Scientist: The target is the thiol:disulfide interchange protein DsbD N-terminal domain-containing protein from Aureimonas: MMVTSALLALSLASGPALARETERYRQEGVALHLVALPPDAGGKIRGALSIELDPGWKTYWIAPGPVGLAPQFDTSKSSDVDNVRFAFPVPSRFSEGEAQSIGYVQTVELPIAAQASGQVPVLQLNAVLGVCRELCVPVQAELAAGPKPGLSDRALVARAEAAAPDTSGPLKASGARWDADEAALIVDLVPPIAGPLTDGFVSAGDGWSFGAPSLPEDGQTKSIVFPVLSRPTGDKRPVSADILLTQNERAQLSRAVPIAPR

The starting nanobody, numbered sequentially along the chain, is: EVQLVESGGGVVQPGGSLRLSCAASGFTFPIIMMYWYRQAAGIERELIASIMSGGGTSYVDSVKGRFTISRDNSENTMYLQMNSLRAEDTGLYYCAASVLENGKLTQYWGQGTLVTVSS

Colleague: All structures and binding outcomes here are computed, not measured.

Scientist: Is the nanobody's Ser58Phe variant likely to gain or lose affinity?

Colleague: Likely to lose it, so the starting design stays. In CDR2, Ser58 hydrogen-bonds to the backbone of target Cys136. Phenylalanine reaches further, to target Glu96, Cys132 and Glu134, but has no hydroxyl, and binder Ser50 also loses its bond to Cys136. The added packing apparently cannot replace those bonds.

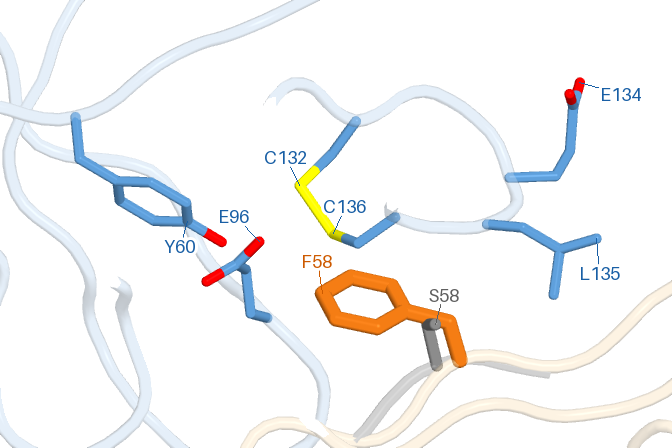
Ser58Phe near target Glu96, Leu135 and Cys136, with the old side chain gray, the new one orange and target residues blue. Only one of the repeated predictions is pictured each time, with dashes for its possible hydrogen bonds; the discussion ignores those that don't recur across predictions.

Scientist: Is Tyr35Trp/Ser50Arg a gain-of-affinity change?

Colleague: No, it sharply reduces predicted affinity. Tyr35 in CDR1 grazes target Cys136 and Pro138, while binder Ser50 bonds to the Cys136 backbone. Two larger side chains may crowd that strand, but the variant cannot be placed reliably, so the cause is uncertain.

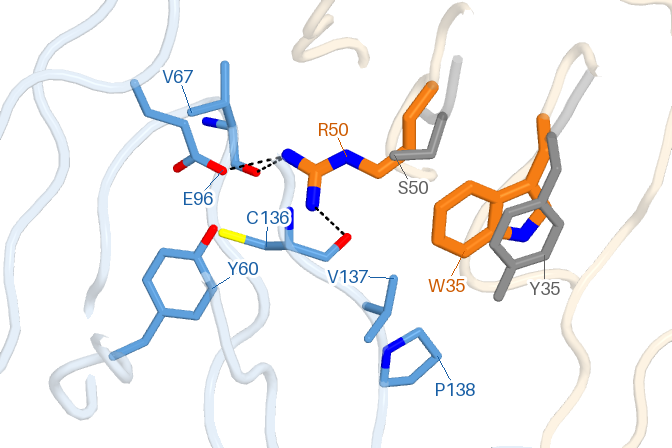
Tyr35Trp/Ser50Arg with target Cys136, Val137 and Pro138.

Scientist: How does Leu100Tyr/Lys104Tyr fare against the best design so far?

Colleague: It is predicted to fare far worse. In CDR3, Leu100 rests against target Val128, and Lys104 just brushes target Gln140. With both tyrosines there is no dependable bound structure, so contacts cannot explain the loss.

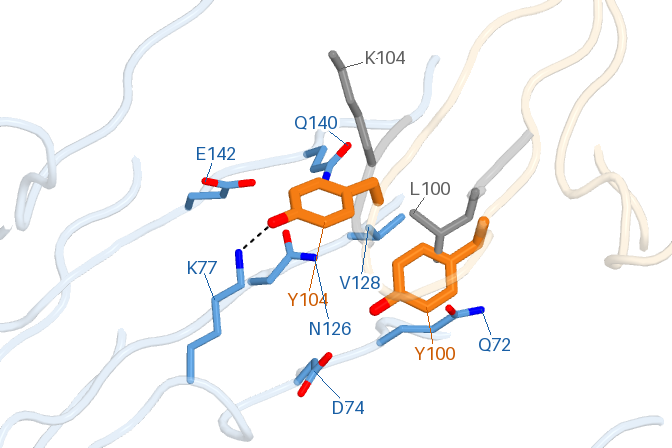
Leu100Tyr/Lys104Tyr with target Val128, Gln140 and Glu142.

Scientist: Is binding impaired by Leu100Thr/Gly103Leu?

Colleague: Yes, predicted binding is impaired. The smaller, more polar threonine gives up most of the contact with target Val128. Leu103 adds packing against target Gln72 and Asp74 and keeps a backbone bond to Asn126, but binder positions 103 and 105 both lose their backbone bonds to target Gln140. Either mutation could be responsible.

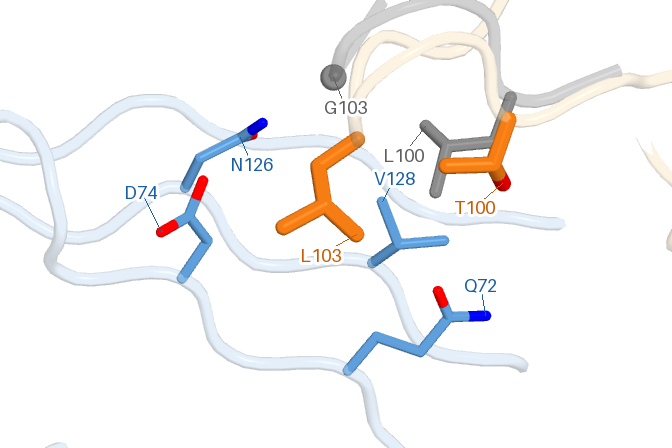
Leu100Thr/Gly103Leu with target Gln72, Asp74, Asn126 and Val128.

Scientist: Assess whether Ile32Trp/Leu105Ile is likely to gain or lose affinity.

Colleague: Likely to lose a great deal. Ile32 in CDR1 only skims the target, whereas tryptophan lies against target Leu69, Val128, Leu129, Gly130 and Pro138. Binder Ile105 keeps the bond to target Gln140 but trades Pro138 for Val128. These contacts do not explain the drop, though they show that more packing need not help.

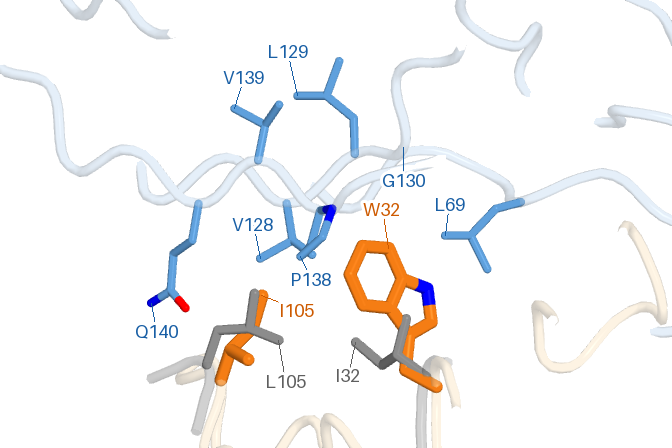
Ile32Trp/Leu105Ile with target Leu69, Val128, Pro138 and Gln140.

Scientist: Is Gly54Arg a gain-of-affinity mutation?

Colleague: Yes, predicted affinity improves, making this the best design so far. The CDR2 glycine hardly meets the target's Pro66 to Gly68 loop. Arginine lies against target Pro66 and Val67 and hydrogen-bonds to the Gly65 backbone. A long side chain tipped with hydrogen-bond donors plausibly suits a loop offering nonpolar surface and backbone carbonyls.

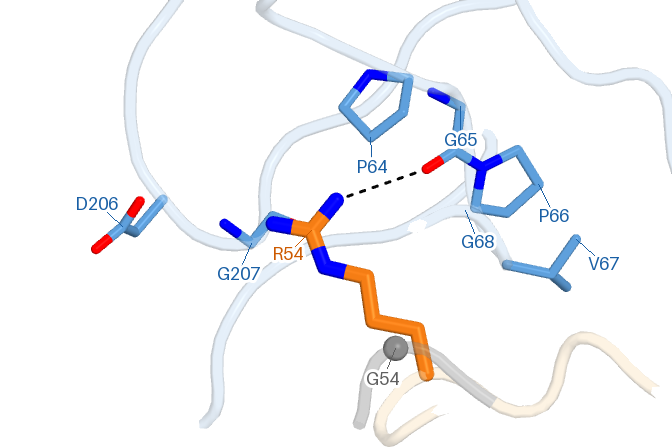
Gly54Arg with target Gly65, Pro66 and Val67.

Scientist: With Arg54 carried forward, how does Gly55Arg/Gly103Leu fare?

Colleague: Worse, by prediction. Like the glycine before it, Arg55 only grazes the target, while Leu103 adds contact with target Asp74. Meanwhile, binder Gly56 loses its backbone bond to target Val67, and binder Arg54 and Leu100 lose packing against target Val67 and Val128, respectively. Replacing these glycines may unsettle their neighbours.

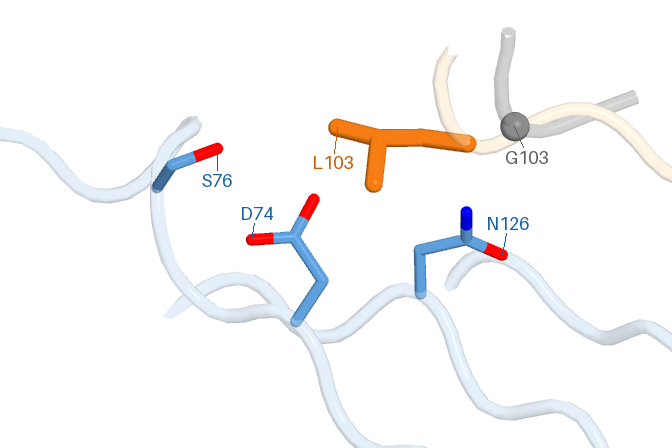
Gly103Leu with target Asp74, Ser76 and Asn126.

Scientist: Does Met33Leu/Met52Gln impair binding?

Colleague: Yes, modelled binding is severely impaired. Leu33 in CDR1 still meets target Val137 and Pro138 but no longer Cys136. Gln52 in CDR2 exchanges methionine's packing against target Tyr60, Gly68, Leu69 and Cys136 for a hydrogen bond to Tyr60. Binder Gly56 also loses its bond to target Val67. New bonds from binder Arg54 apparently do not compensate.

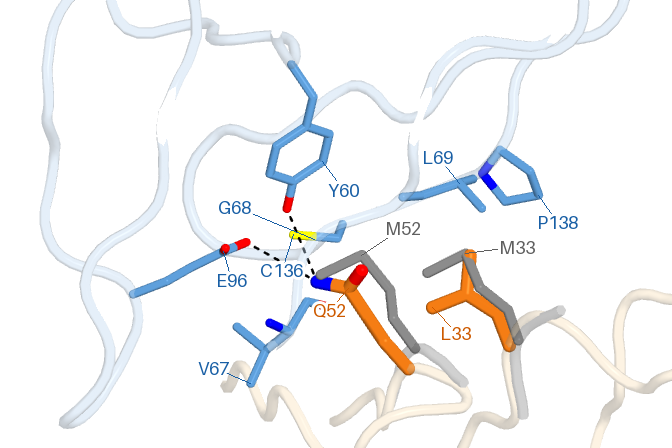
Met33Leu/Met52Gln with target Tyr60, Leu69, Cys136 and Pro138.

Scientist: Would you expect Tyr35Arg to gain or lose affinity?

Colleague: I would expect a large loss. Both side chains lean on target Pro138, so the contacts offer no explanation. One possibility is that a charge is costly where an aromatic ring sat beside nonpolar proline.

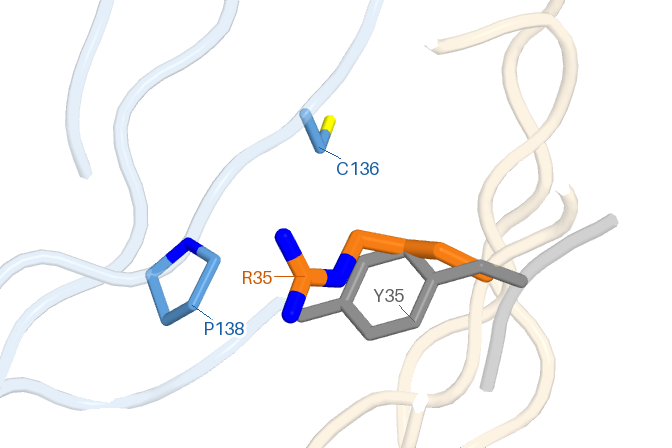
Tyr35Arg with target Cys136 and Pro138.

Scientist: Does Gly55Lys/Gly56Ala bring a gain in affinity?

Colleague: No, computed affinity falls. Lys55 remains at the fringe of target Val67, while Ala56 keeps its backbone bond to that valine and adds packing. Further away, binder Gly103 loses its bond to target Gln140. The local contacts do not explain the result, though CDR2 may need glycine's flexibility.

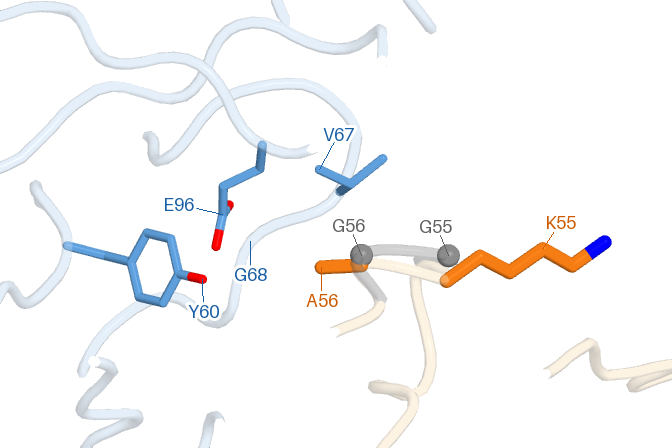
Gly55Lys/Gly56Ala with target Tyr60, Val67 and Gly68.

Scientist: How does Arg54Ile/Ser58Tyr compare with the best design so far?

Colleague: Far worse in the predictions, with no trustworthy placement on the target. Isoleucine cannot make arginine's side-chain bond to target Gly65, and tyrosine probably holds its hydroxyl too far out to mimic serine's bond to target Cys136. Both explanations rest on chemistry alone.

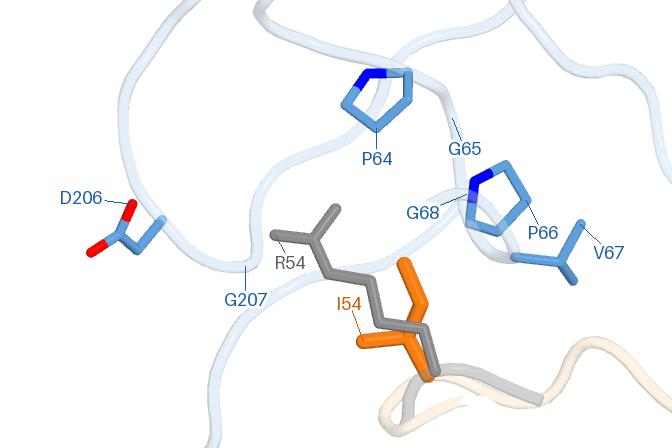
Arg54Ile with target Gly65, Pro66 and Val67.

Scientist: Is binding impaired by Met33Phe/Ser50Asn?

Colleague: Not at all; predicted binding is enhanced, and both mutations join Arg54. Phe33 covers target Cys136, Val137 and Pro138 as methionine did, and Asn50 keeps the bond to the Cys136 backbone. The gain comes despite CDR3 losing its backbone bonds to target Gln140. A rigid ring may fit this nonpolar patch better, but this step does not separate the two mutations.

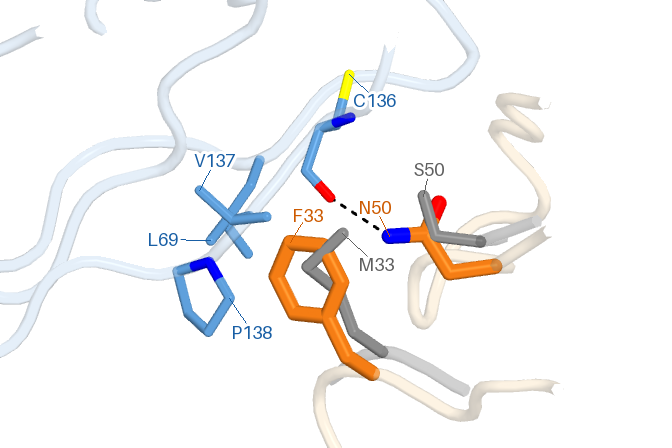
Met33Phe/Ser50Asn with target Leu69, Cys136, Val137 and Pro138.

Scientist: Is Ser53Thr/Ser58Val likely to gain or lose affinity?

Colleague: Likely to lose heavily. Binder position 53 makes no lasting target contact either way. Val58 sits against target Glu134, Leu135 and Cys136 but cannot make serine's hydrogen bond. That again suggests the small hydroxyl side chain matters, although Thr53 could affect the loop's shape.

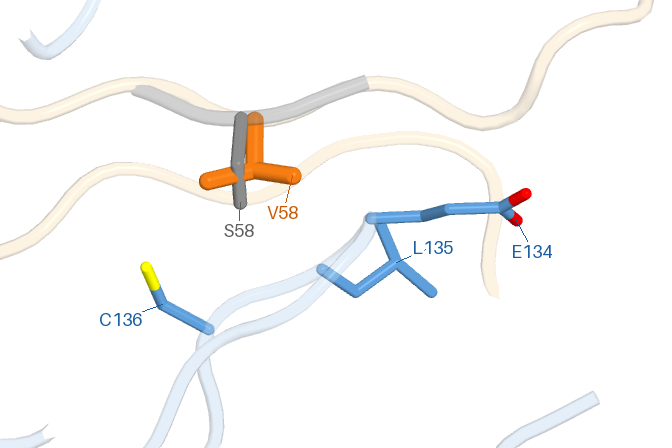
Ser58Val with target Glu134, Leu135 and Cys136.

Scientist: Is Asn50Ser/Met52Asn a gain-of-affinity pair?

Colleague: Yes, modelled affinity improves, and both are kept. The restored Ser50 still bonds to target Cys136. Asn52 trades methionine's packing against target Tyr60 and Cys136 for a hydrogen bond to the Val67 backbone, and binder Leu105 regains its bond to target Gln140. The short amide may fit this loop better than glutamine did, though neither appears as a lone mutation.

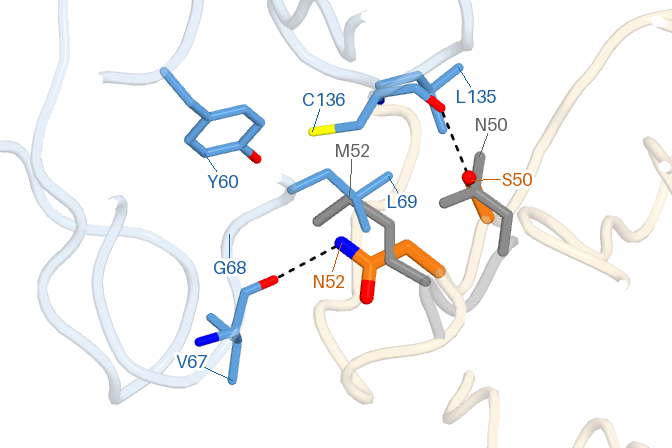
Asn50Ser/Met52Asn with target Tyr60, Val67 and Cys136.

Scientist: How does Ser50Gln/Ser58Asp fare against that design?

Colleague: It is predicted to fare much worse. Gln50 keeps the bond to target Cys136 and adds contact with Leu135. Asp58 loses serine's bond to Cys136 and brings a negative charge close to target Glu96, so repulsion may compound the loss.

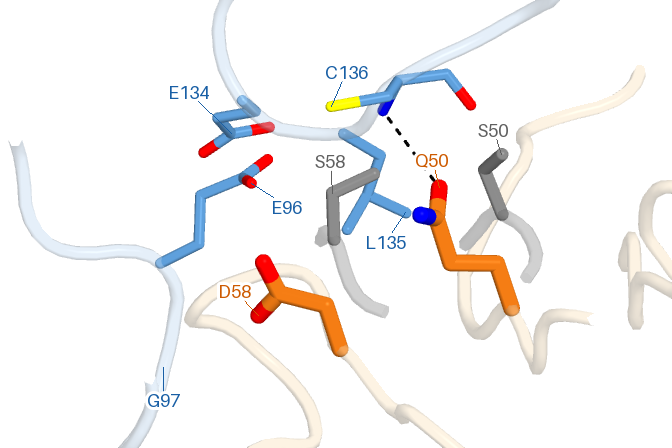
Ser50Gln/Ser58Asp with target Glu96, Leu135 and Cys136.

Scientist: Does Asn52Phe/Thr106His impair binding?

Colleague: Yes, computed binding is greatly impaired. Phe52 touches target Tyr60, Gly68, Leu69 and Cys136 but forfeits the bond to Val67. Binder Arg54 loses both its packing against target Val67 and its hydrogen bond, which by this step goes to the Pro66 backbone. Position 106 in CDR3 has no stable contact before or after, so the bulky ring is the likelier cause.

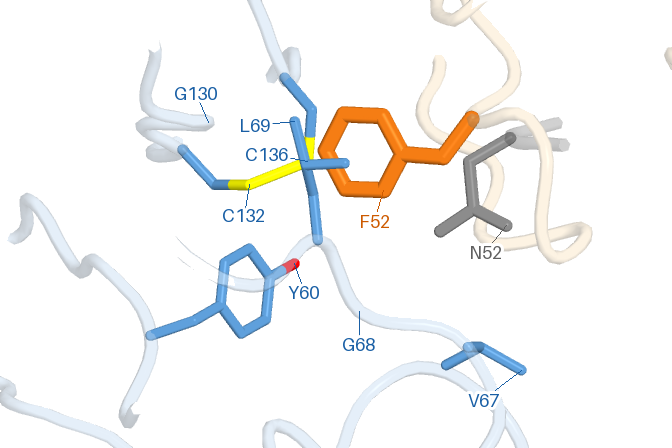
Asn52Phe with target Tyr60, Val67, Leu69 and Cys136.

Scientist: Assess whether Arg54Gly is likely to gain or lose affinity.

Colleague: Likely to lose it, so arginine stays. Glycine gives up the bond to the backbone of target Pro66 and the packing against Val67. This reversal mirrors the earlier gain and supports a contribution from arginine itself.

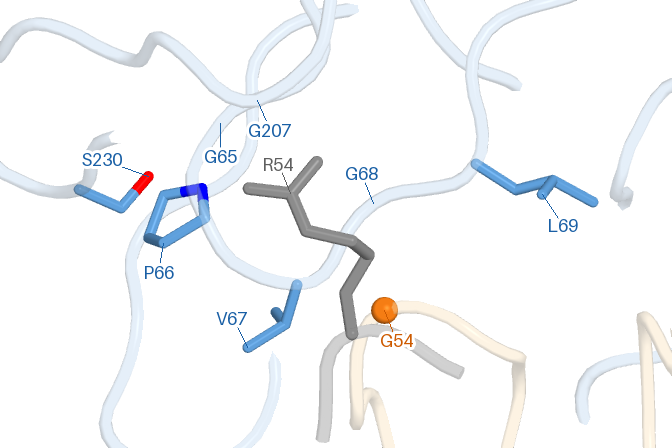
Arg54Gly with target Gly65, Pro66 and Val67.

Scientist: Which design is best overall?

Colleague: The one carrying Met33Phe/Met52Asn/Gly54Arg. It is predicted to bind far better than the start, with a confidently modelled interface. Its sequence is: EVQLVESGGGVVQPGGSLRLSCAASGFTFPIIFMYWYRQAAGIERELIASINSRGGTSYVDSVKGRFTISRDNSENTMYLQMNSLRAEDTGLYYCAASVLENGKLTQYWGQGTLVTVSS

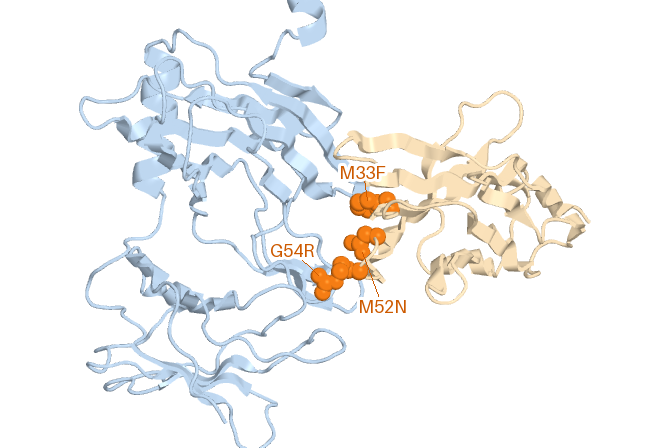
The whole final complex, with the target pale blue, the binder pale orange and the side chains of Met33Phe/Met52Asn/Gly54Arg as orange spheres.

Scientist: What does this target want from a binder?

Colleague: The predictions favor hydrogen bonds from CDR2 to the target's backbone. Small serines at binder positions 50 and 58 reach target Cys136, with asparagine also tolerated at 50. Binder Asn52 and Arg54 engage the target's Pro66 and Val67, and arginine has the clearest individual support.

They also favor nonpolar side chains alongside: binder Phe33 over target Leu69 and Cys136 to Pro138, binder Leu100 on target Val128, and binder Leu105 on target Pro138. Framework Leu47, Val60 and Asp61 cover target Glu134 and Leu135. In CDR3, the backbone bonds to target Asn126 and Gln140, and Lys104 forms a salt bridge with target Glu142.

Finally, they favor keeping binder Tyr35 and the glycines at 55, 56 and 103, though that evidence comes mostly from paired mutations. They discourage bulky, nonpolar or acidic replacements for Ser58, and extra packing that costs a hydrogen bond to the target's backbone.